Side-chain chemistry of a minibinder against a Clostridium LXG domain-containing protein

The site on this LXG domain-containing protein from Clostridium poses a problem of mixed chemistry. Its helices display leucines and aromatic rings among amides, hydroxyls and carboxylates, so a binder must cover nonpolar surface without stranding polar groups away from water.

Target sequence: MDKQIELKRLIADFNVVVNRLNKADKYFNNESDRKCTDEDFEKFEPTYTSLLKQASEFANRIENFIGRPLTTYESLHGINI

Starting binder, 73 residues: MKKEEEKEREKKKYGKFLLIFFKSFLEKNKSIKPMKRAYKFYYREAAEYGLDEAAEEIEDFYTKVIEEFKKEQ

Predicted starting complex, target first:
Amino acid sequence: MDKQIELKRLIADFNVVVNRLNKADKYFNNESDRKCTDEDFEKFEPTYTSLLKQASEFANRIENFIGRPLTTYESLHGINI
Amino acid sequence: MKKEEEKEREKKKYGKFLLIFFKSFLEKNKSIKPMKRAYKFYYREAAEYGLDEAAEEIEDFYTKVIEEFKKEQ
Repeated sequence: MDKQIELKRLIADFNVVVNRLNKADKYFNNESDRKCTDEDFEKFEPTYTSLLKQASEFANRIENFIGRPLTTYESLHGINI
Repeated sequence: MKKEEEKEREKKKYGKFLLIFFKSFLEKNKSIKPMKRAYKFYYREAAEYGLDEAAEEIEDFYTKVIEEFKKEQ
């Protein structure tokens, strides 16, 4: 019981972080540099690092639970609950 | 001892995530400036955390993408 709840919570937290990473990538991968300058990216870098580290830490904990590596799709887009 | 193994596994996972997200960003991008910005960030992150294999893979992928981009101009 408690382990299934913990796993679901880990997955939910992982999915939130991955979603934030994808939103950031969309913003910085825009086709118009008018909205995103080099200065904007540099200011965001610490947050981007923090999100990447959080995602990898959640992924590592999830993998310990399920006994397999995440797929590339799961790593980029999150895990279906 | 197991704490050191866990730290090493966490570093390796971070390197994998850096590479996965870097490749995804470059595959979606159509211009040099955002690609160079991403390369500078991801390479630095890998290098600062002692992830030499990830840093090398990041550089290799960037080089290939940039060369292909230049051929089409």

All structures and outcomes here are computational predictions, and none has been measured. Each mutant is built on and compared with the parent, the best design so far. Residues belong to the binder unless assigned to the target.

K13->Q + F17->N + S24->N + E45->I ranks lower than the starting design. In helix 1, F17 lies against target F14, A55, S56, A59 and S75, whereas asparagine reaches only the serine at 56. The K13 salt bridge to target E63 and the E45 hydrogen bond to target T49 also disappear, so no single loss can be blamed.

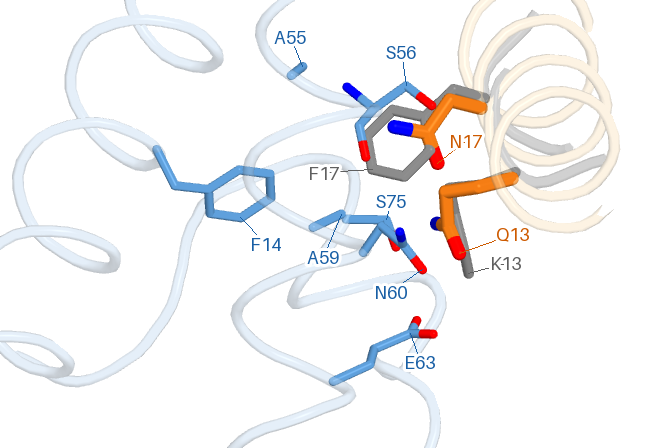
F17->N and K13->Q near target F14, S56, A59 and E63, with old side chains gray, new ones orange and target residues blue. Each close-up shows one of several predicted models, with close polar atoms joined by dashes; the text follows the consensus of the predictions, so the two can differ.

K28->F + Y49->M ranks about level with the parent. Either side chain at position 28 only grazes target N29, so the new ring finds little to cover. In helix 2, methionine gives up most of the tyrosine's contact with target K53, at no evident cost.

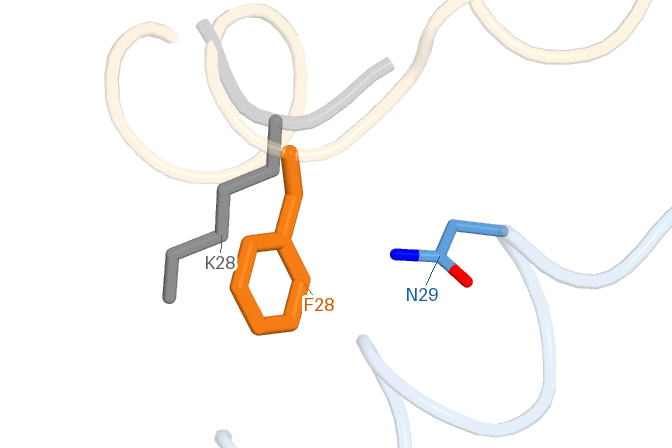
K28->F beside target N29.

F21->M + F25->Y + F41->Y + Y49->F ranks lower. The new hydroxyls at 25 and 41 hydrogen-bond to the target F28 backbone and target T49, respectively. Position 21, however, loses target L76 while keeping target L21 and L52. The added bonds may not compensate for poorer coverage of these leucines.

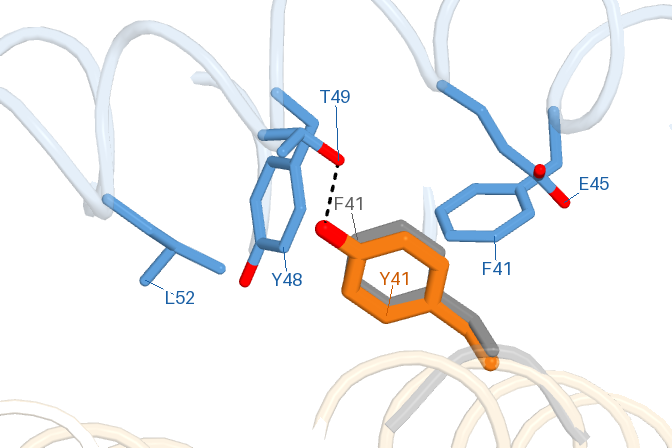
F41->Y among target F41, E45, Y48, T49 and L52.

E6->G + K13->W + F17->Y + I20->A ranks far lower. Glycine removes a hydrogen bond to target N60, alanine scarcely reaches target L76, and Y17 bonds to the target S75 backbone while leaving target F14 and A59. Thinner packing along helix 1 may contribute, as may glycine's poor helix propensity.

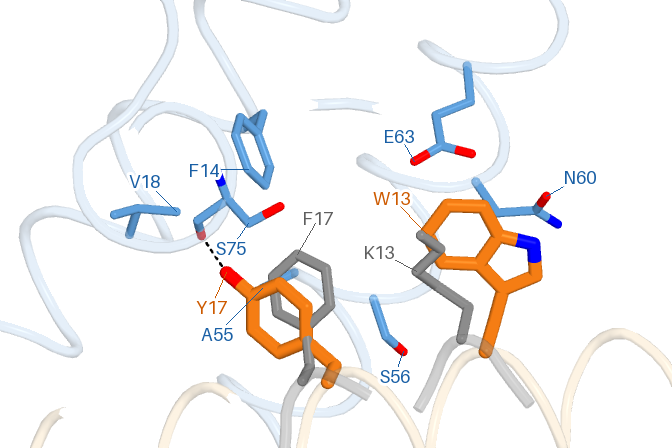
F17->Y and K13->W with target F14, S56, N60, E63 and S75.

P34->K + Y42->H ranks higher and becomes the parent. Early in helix 2, proline only brushes target F28, whereas lysine rests on target N29 and hydrogen-bonds to the backbone of target N29 and E31. Histidine surrenders the tyrosine's bond to target Y48 and its contact with target L52. The lysine thus seems the likelier source of the gain, although neither mutation is tested alone.

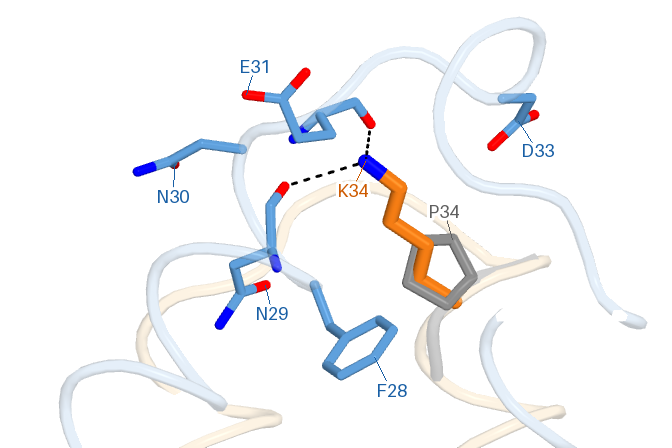
P34->K near target F28, N29, N30, E31 and D33.

F17->I + F41->L leaves the ranking essentially unchanged. Isoleucine retains only target S56 from the ring's broad footprint, while L41 keeps target F41, E45 and Y48 and adds target T49. Aliphatic side chains can apparently serve at both positions, perhaps helped by a new salt bridge from E45 to target K53.

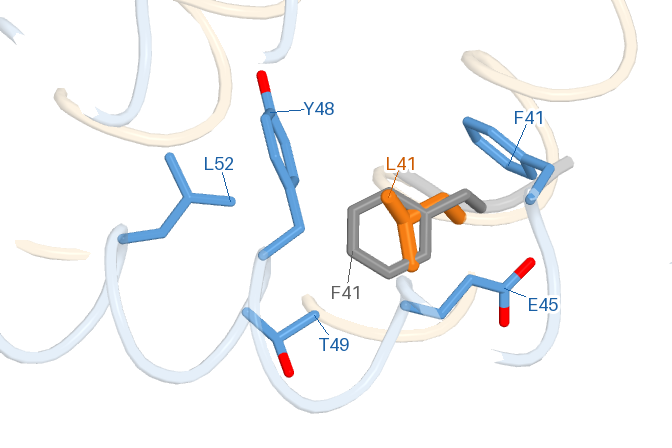
F41->L against target F41, E45, Y48 and T49.

With R37->Y + R44->H, the design ranks lower. These helix 2 arginines pair with target D38 and E45, respectively. Tyrosine still lies against target D38 and F41 but carries no charge, and histidine makes no lasting contact. Losing both salt bridges on an acidic surface is a plausible cause.

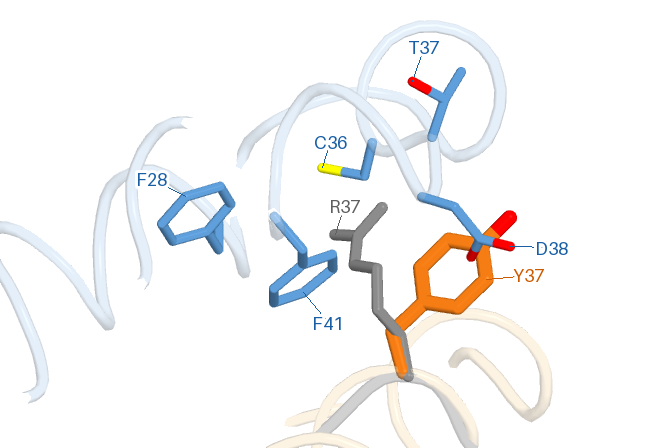
R37->Y beside target F28, D38 and F41.

F17->H + K34->F + R37->N + H42->M ranks far lower. H17 touches only target S56, F34 exchanges the lysine's backbone bonds for packing against target N30, C36 and F41, and N37 reduces the salt bridge with target D38 to a neutral hydrogen bond. M42 regains target Y48 and L52, evidently too little to offset the other changes.

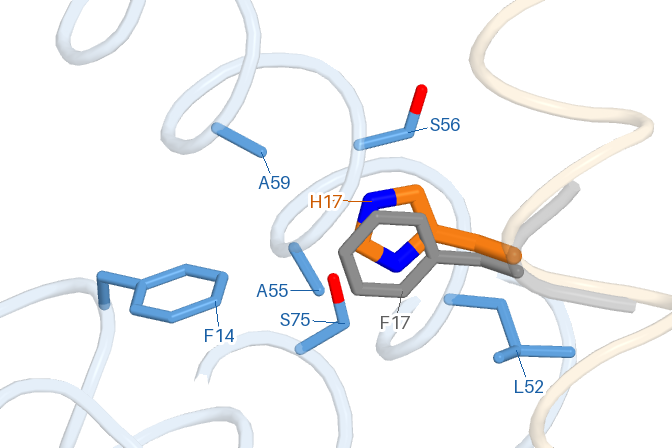
F17->H with target F14, A55, S56, A59 and S75.

F21->Y + K34->R ranks alongside the parent. Tyrosine preserves contact with target L21, L52 and L76, and the target S75 backbone offers its hydroxyl a partner. Arginine stays on target N29 without the lysine's backbone bonds, suggesting that a long cationic side chain matters more than those particular bonds.

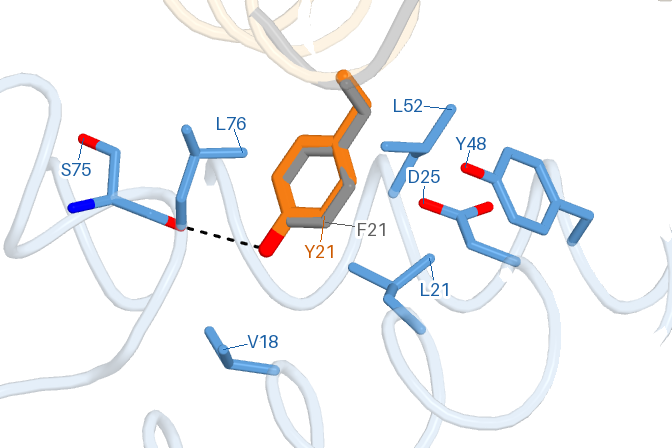
F21->Y among target L21, L52, S75 and L76.

R37->Y + R44->W ranks lower. Y37 now touches target F41 and E42 and hydrogen-bonds to target E45, while W44 finds no stable partner. Both salt bridges are again missing, which supports a role for positive charge here.

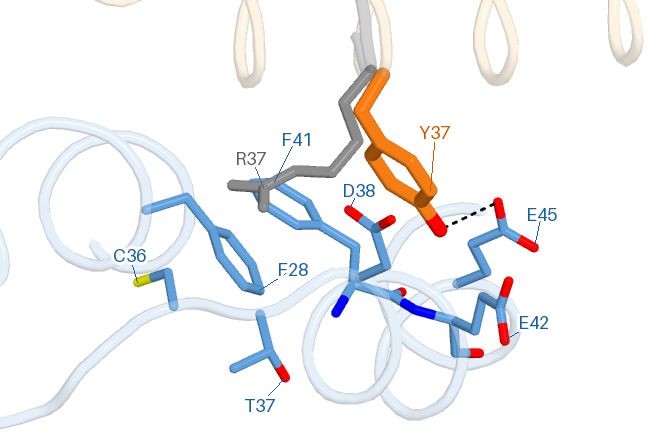
R37->Y near target D38, F41, E42 and E45.

R9->I + K13->Q + Y14->L + N29->E makes little difference to the ranking. Glutamine replaces the salt bridge with hydrogen bonds to target N60 and E63, and leucine covers target L52 and K53 as tyrosine does. Position 9 stays peripheral, and E29 adds contact with target N30. Neither the charge at 13 nor the ring at 14 appears essential.

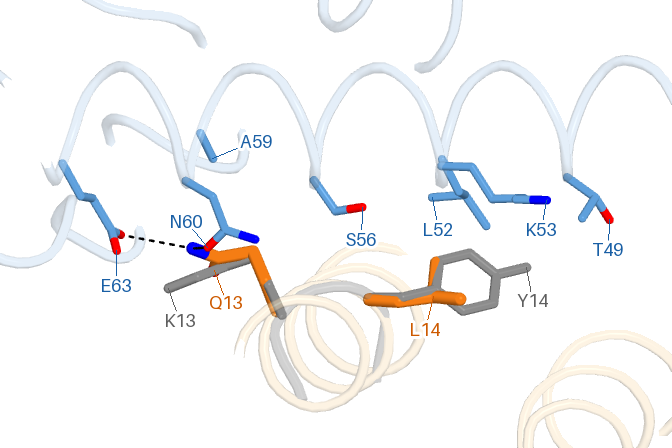
K13->Q and Y14->L facing target L52, K53, N60 and E63.

For K13->F + R37->W, the ranking is about the same. F13 covers the lysine's patch, and K16 takes over the salt bridge to target E63. W37 leaves target D38 but lies on target F41 and bonds to target E45. Since R37 is replaceable here, losing R44 may be the more damaging part of the double arginine mutants.

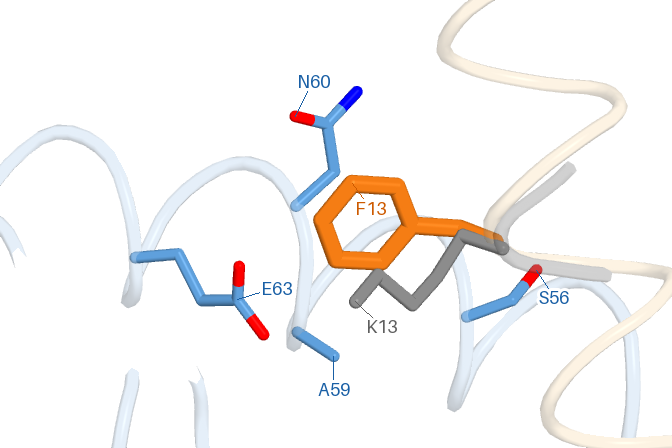
K13->F over target S56, A59, N60 and E63.

E10->M + K13->M + Y14->F + N29->S ranks higher, and all four mutations pass into the parent. Glutamate at 10 hardly meets the target, whereas methionine settles against target E57 and N60. M13 and F14 keep their predecessors' packing, though the salt bridge to target E63 goes, and S29 in the loop still bonds to target N29. Added packing and less negative charge near target E57 could explain the gain, but the contributions are not separated.

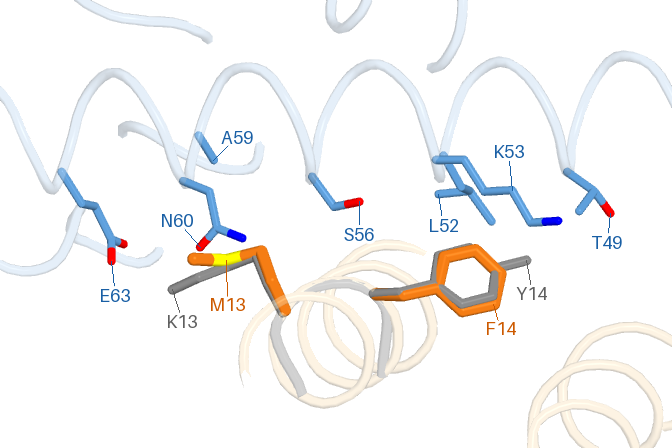
K13->M and Y14->F with target L52, K53, S56, A59 and N60.

I20->T + E48->K ranks level with this new parent. Threonine, branched like isoleucine, maintains contact with target L76. Position 48 has no steady partner with either charge.

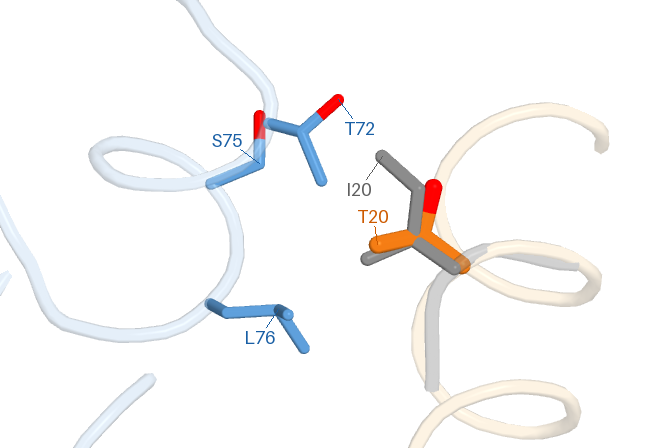
I20->T beside target T72, S75 and L76.

M10->F + I20->V + K30->Y + K33->E ranks far lower. F10 shifts toward target K53 and S56, valine still touches target L76, and Y30 loses a marginal contact with target E31. The charge reversal at 33 breaks a salt bridge to target D33, and hydrogen bonds from F25, R37 and E45 vanish too. Replacing two lysines and adding a carboxylate near an acidic target loop is the likeliest explanation.

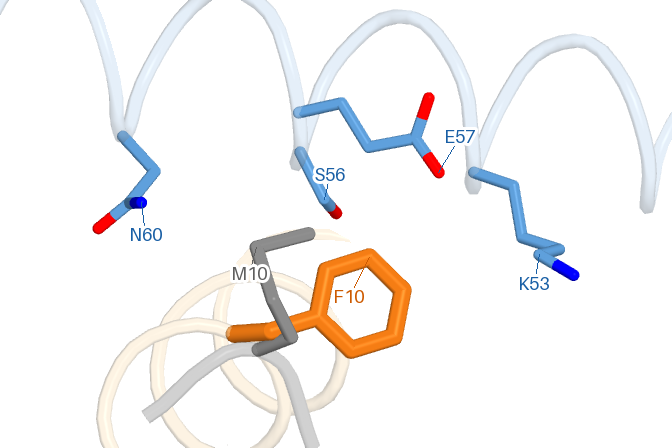
M10->F near target K53, S56, E57 and N60.

M10->F + M13->Q + F17->N + S24->D holds roughly the parent's rank. F10 shifts as before, which argues against it causing the preceding drop alone. Q13 hydrogen-bonds to target N60 and E63, and N17 to target S56, perhaps compensating for the missing ring at 17. D24 is tolerated despite lying near the like charge of target D25, a result the contacts do not explain.

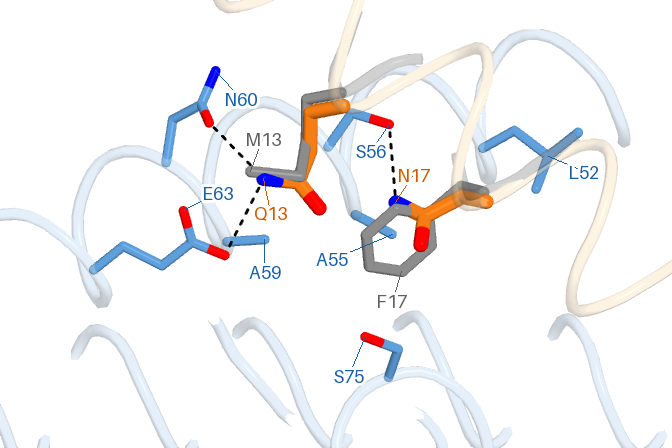
M13->Q and F17->N with target S56, A59, N60 and E63.

M10->D + R37->E + F41->I + Y49->H ranks lower. The new carboxylates at 10 and 37 sit near target E57 and E42, respectively, and the salt bridge from 37 to target D38 is gone. I41 loses target Y48, while H49 gains a bond to target K53. Charge repulsion probably contributes, along with reduced packing.

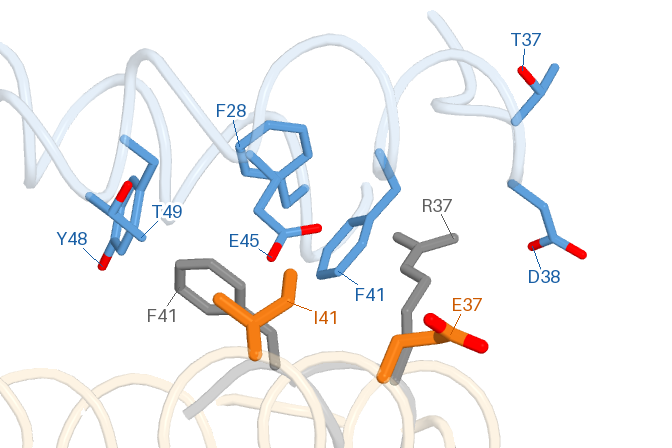
R37->E and F41->I facing target D38, F41, E45 and Y48.

The best design overall ranks higher than the start and has a confidently predicted interface. It carries E10->M + K13->M + Y14->F + N29->S + P34->K + Y42->H.

Final sequence: MKKEEEKERMKKMFGKFLLIFFKSFLEKSKSIKKMKRAYKFHYREAAEYGLDEAAEEIEDFYTKVIEEFKKEQ

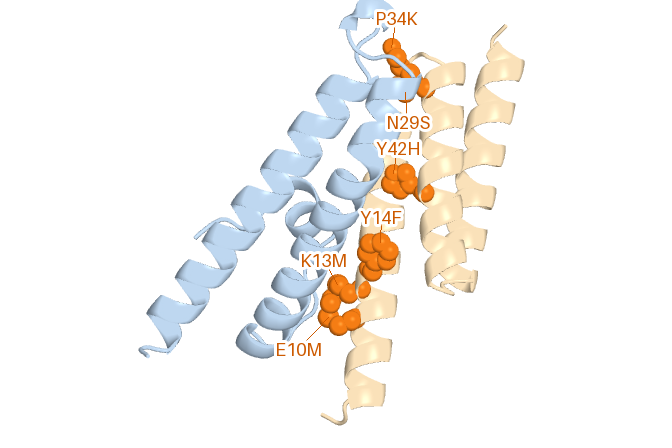
The final complex, with the target pale blue, the binder pale orange and side chains that differ from the start as orange spheres.

The predictions favor a largely uncharged contact face on helix 1: methionines at 10 and 13 around target N60, a hydrophobic residue at 14 on target L52, and an aromatic ring at 21 spanning target L21, L52 and L76. F17 packs broadly, although isoleucine or asparagine is tolerated in some combinations. Position 20 appears to need enough bulk to reach target L76, and position 41 in helix 2 is best served by phenylalanine or leucine against target F41 and Y48.

Elsewhere on helix 2, the predictions favor positive charge, with K33 and K34 near target D33, R37 near target D38 and R44 near target E45. They also favor keeping the hydrogen bond from binder E45 to target T49, since every mutant that loses it ranks lower. Because the mutations come in groups, these preferences are inferences. The changes to avoid are new carboxylates facing the target's acidic stretch from E31 to E45, removal of both arginines together, and trimming several helix 1 contacts at once without polar bonds to replace them.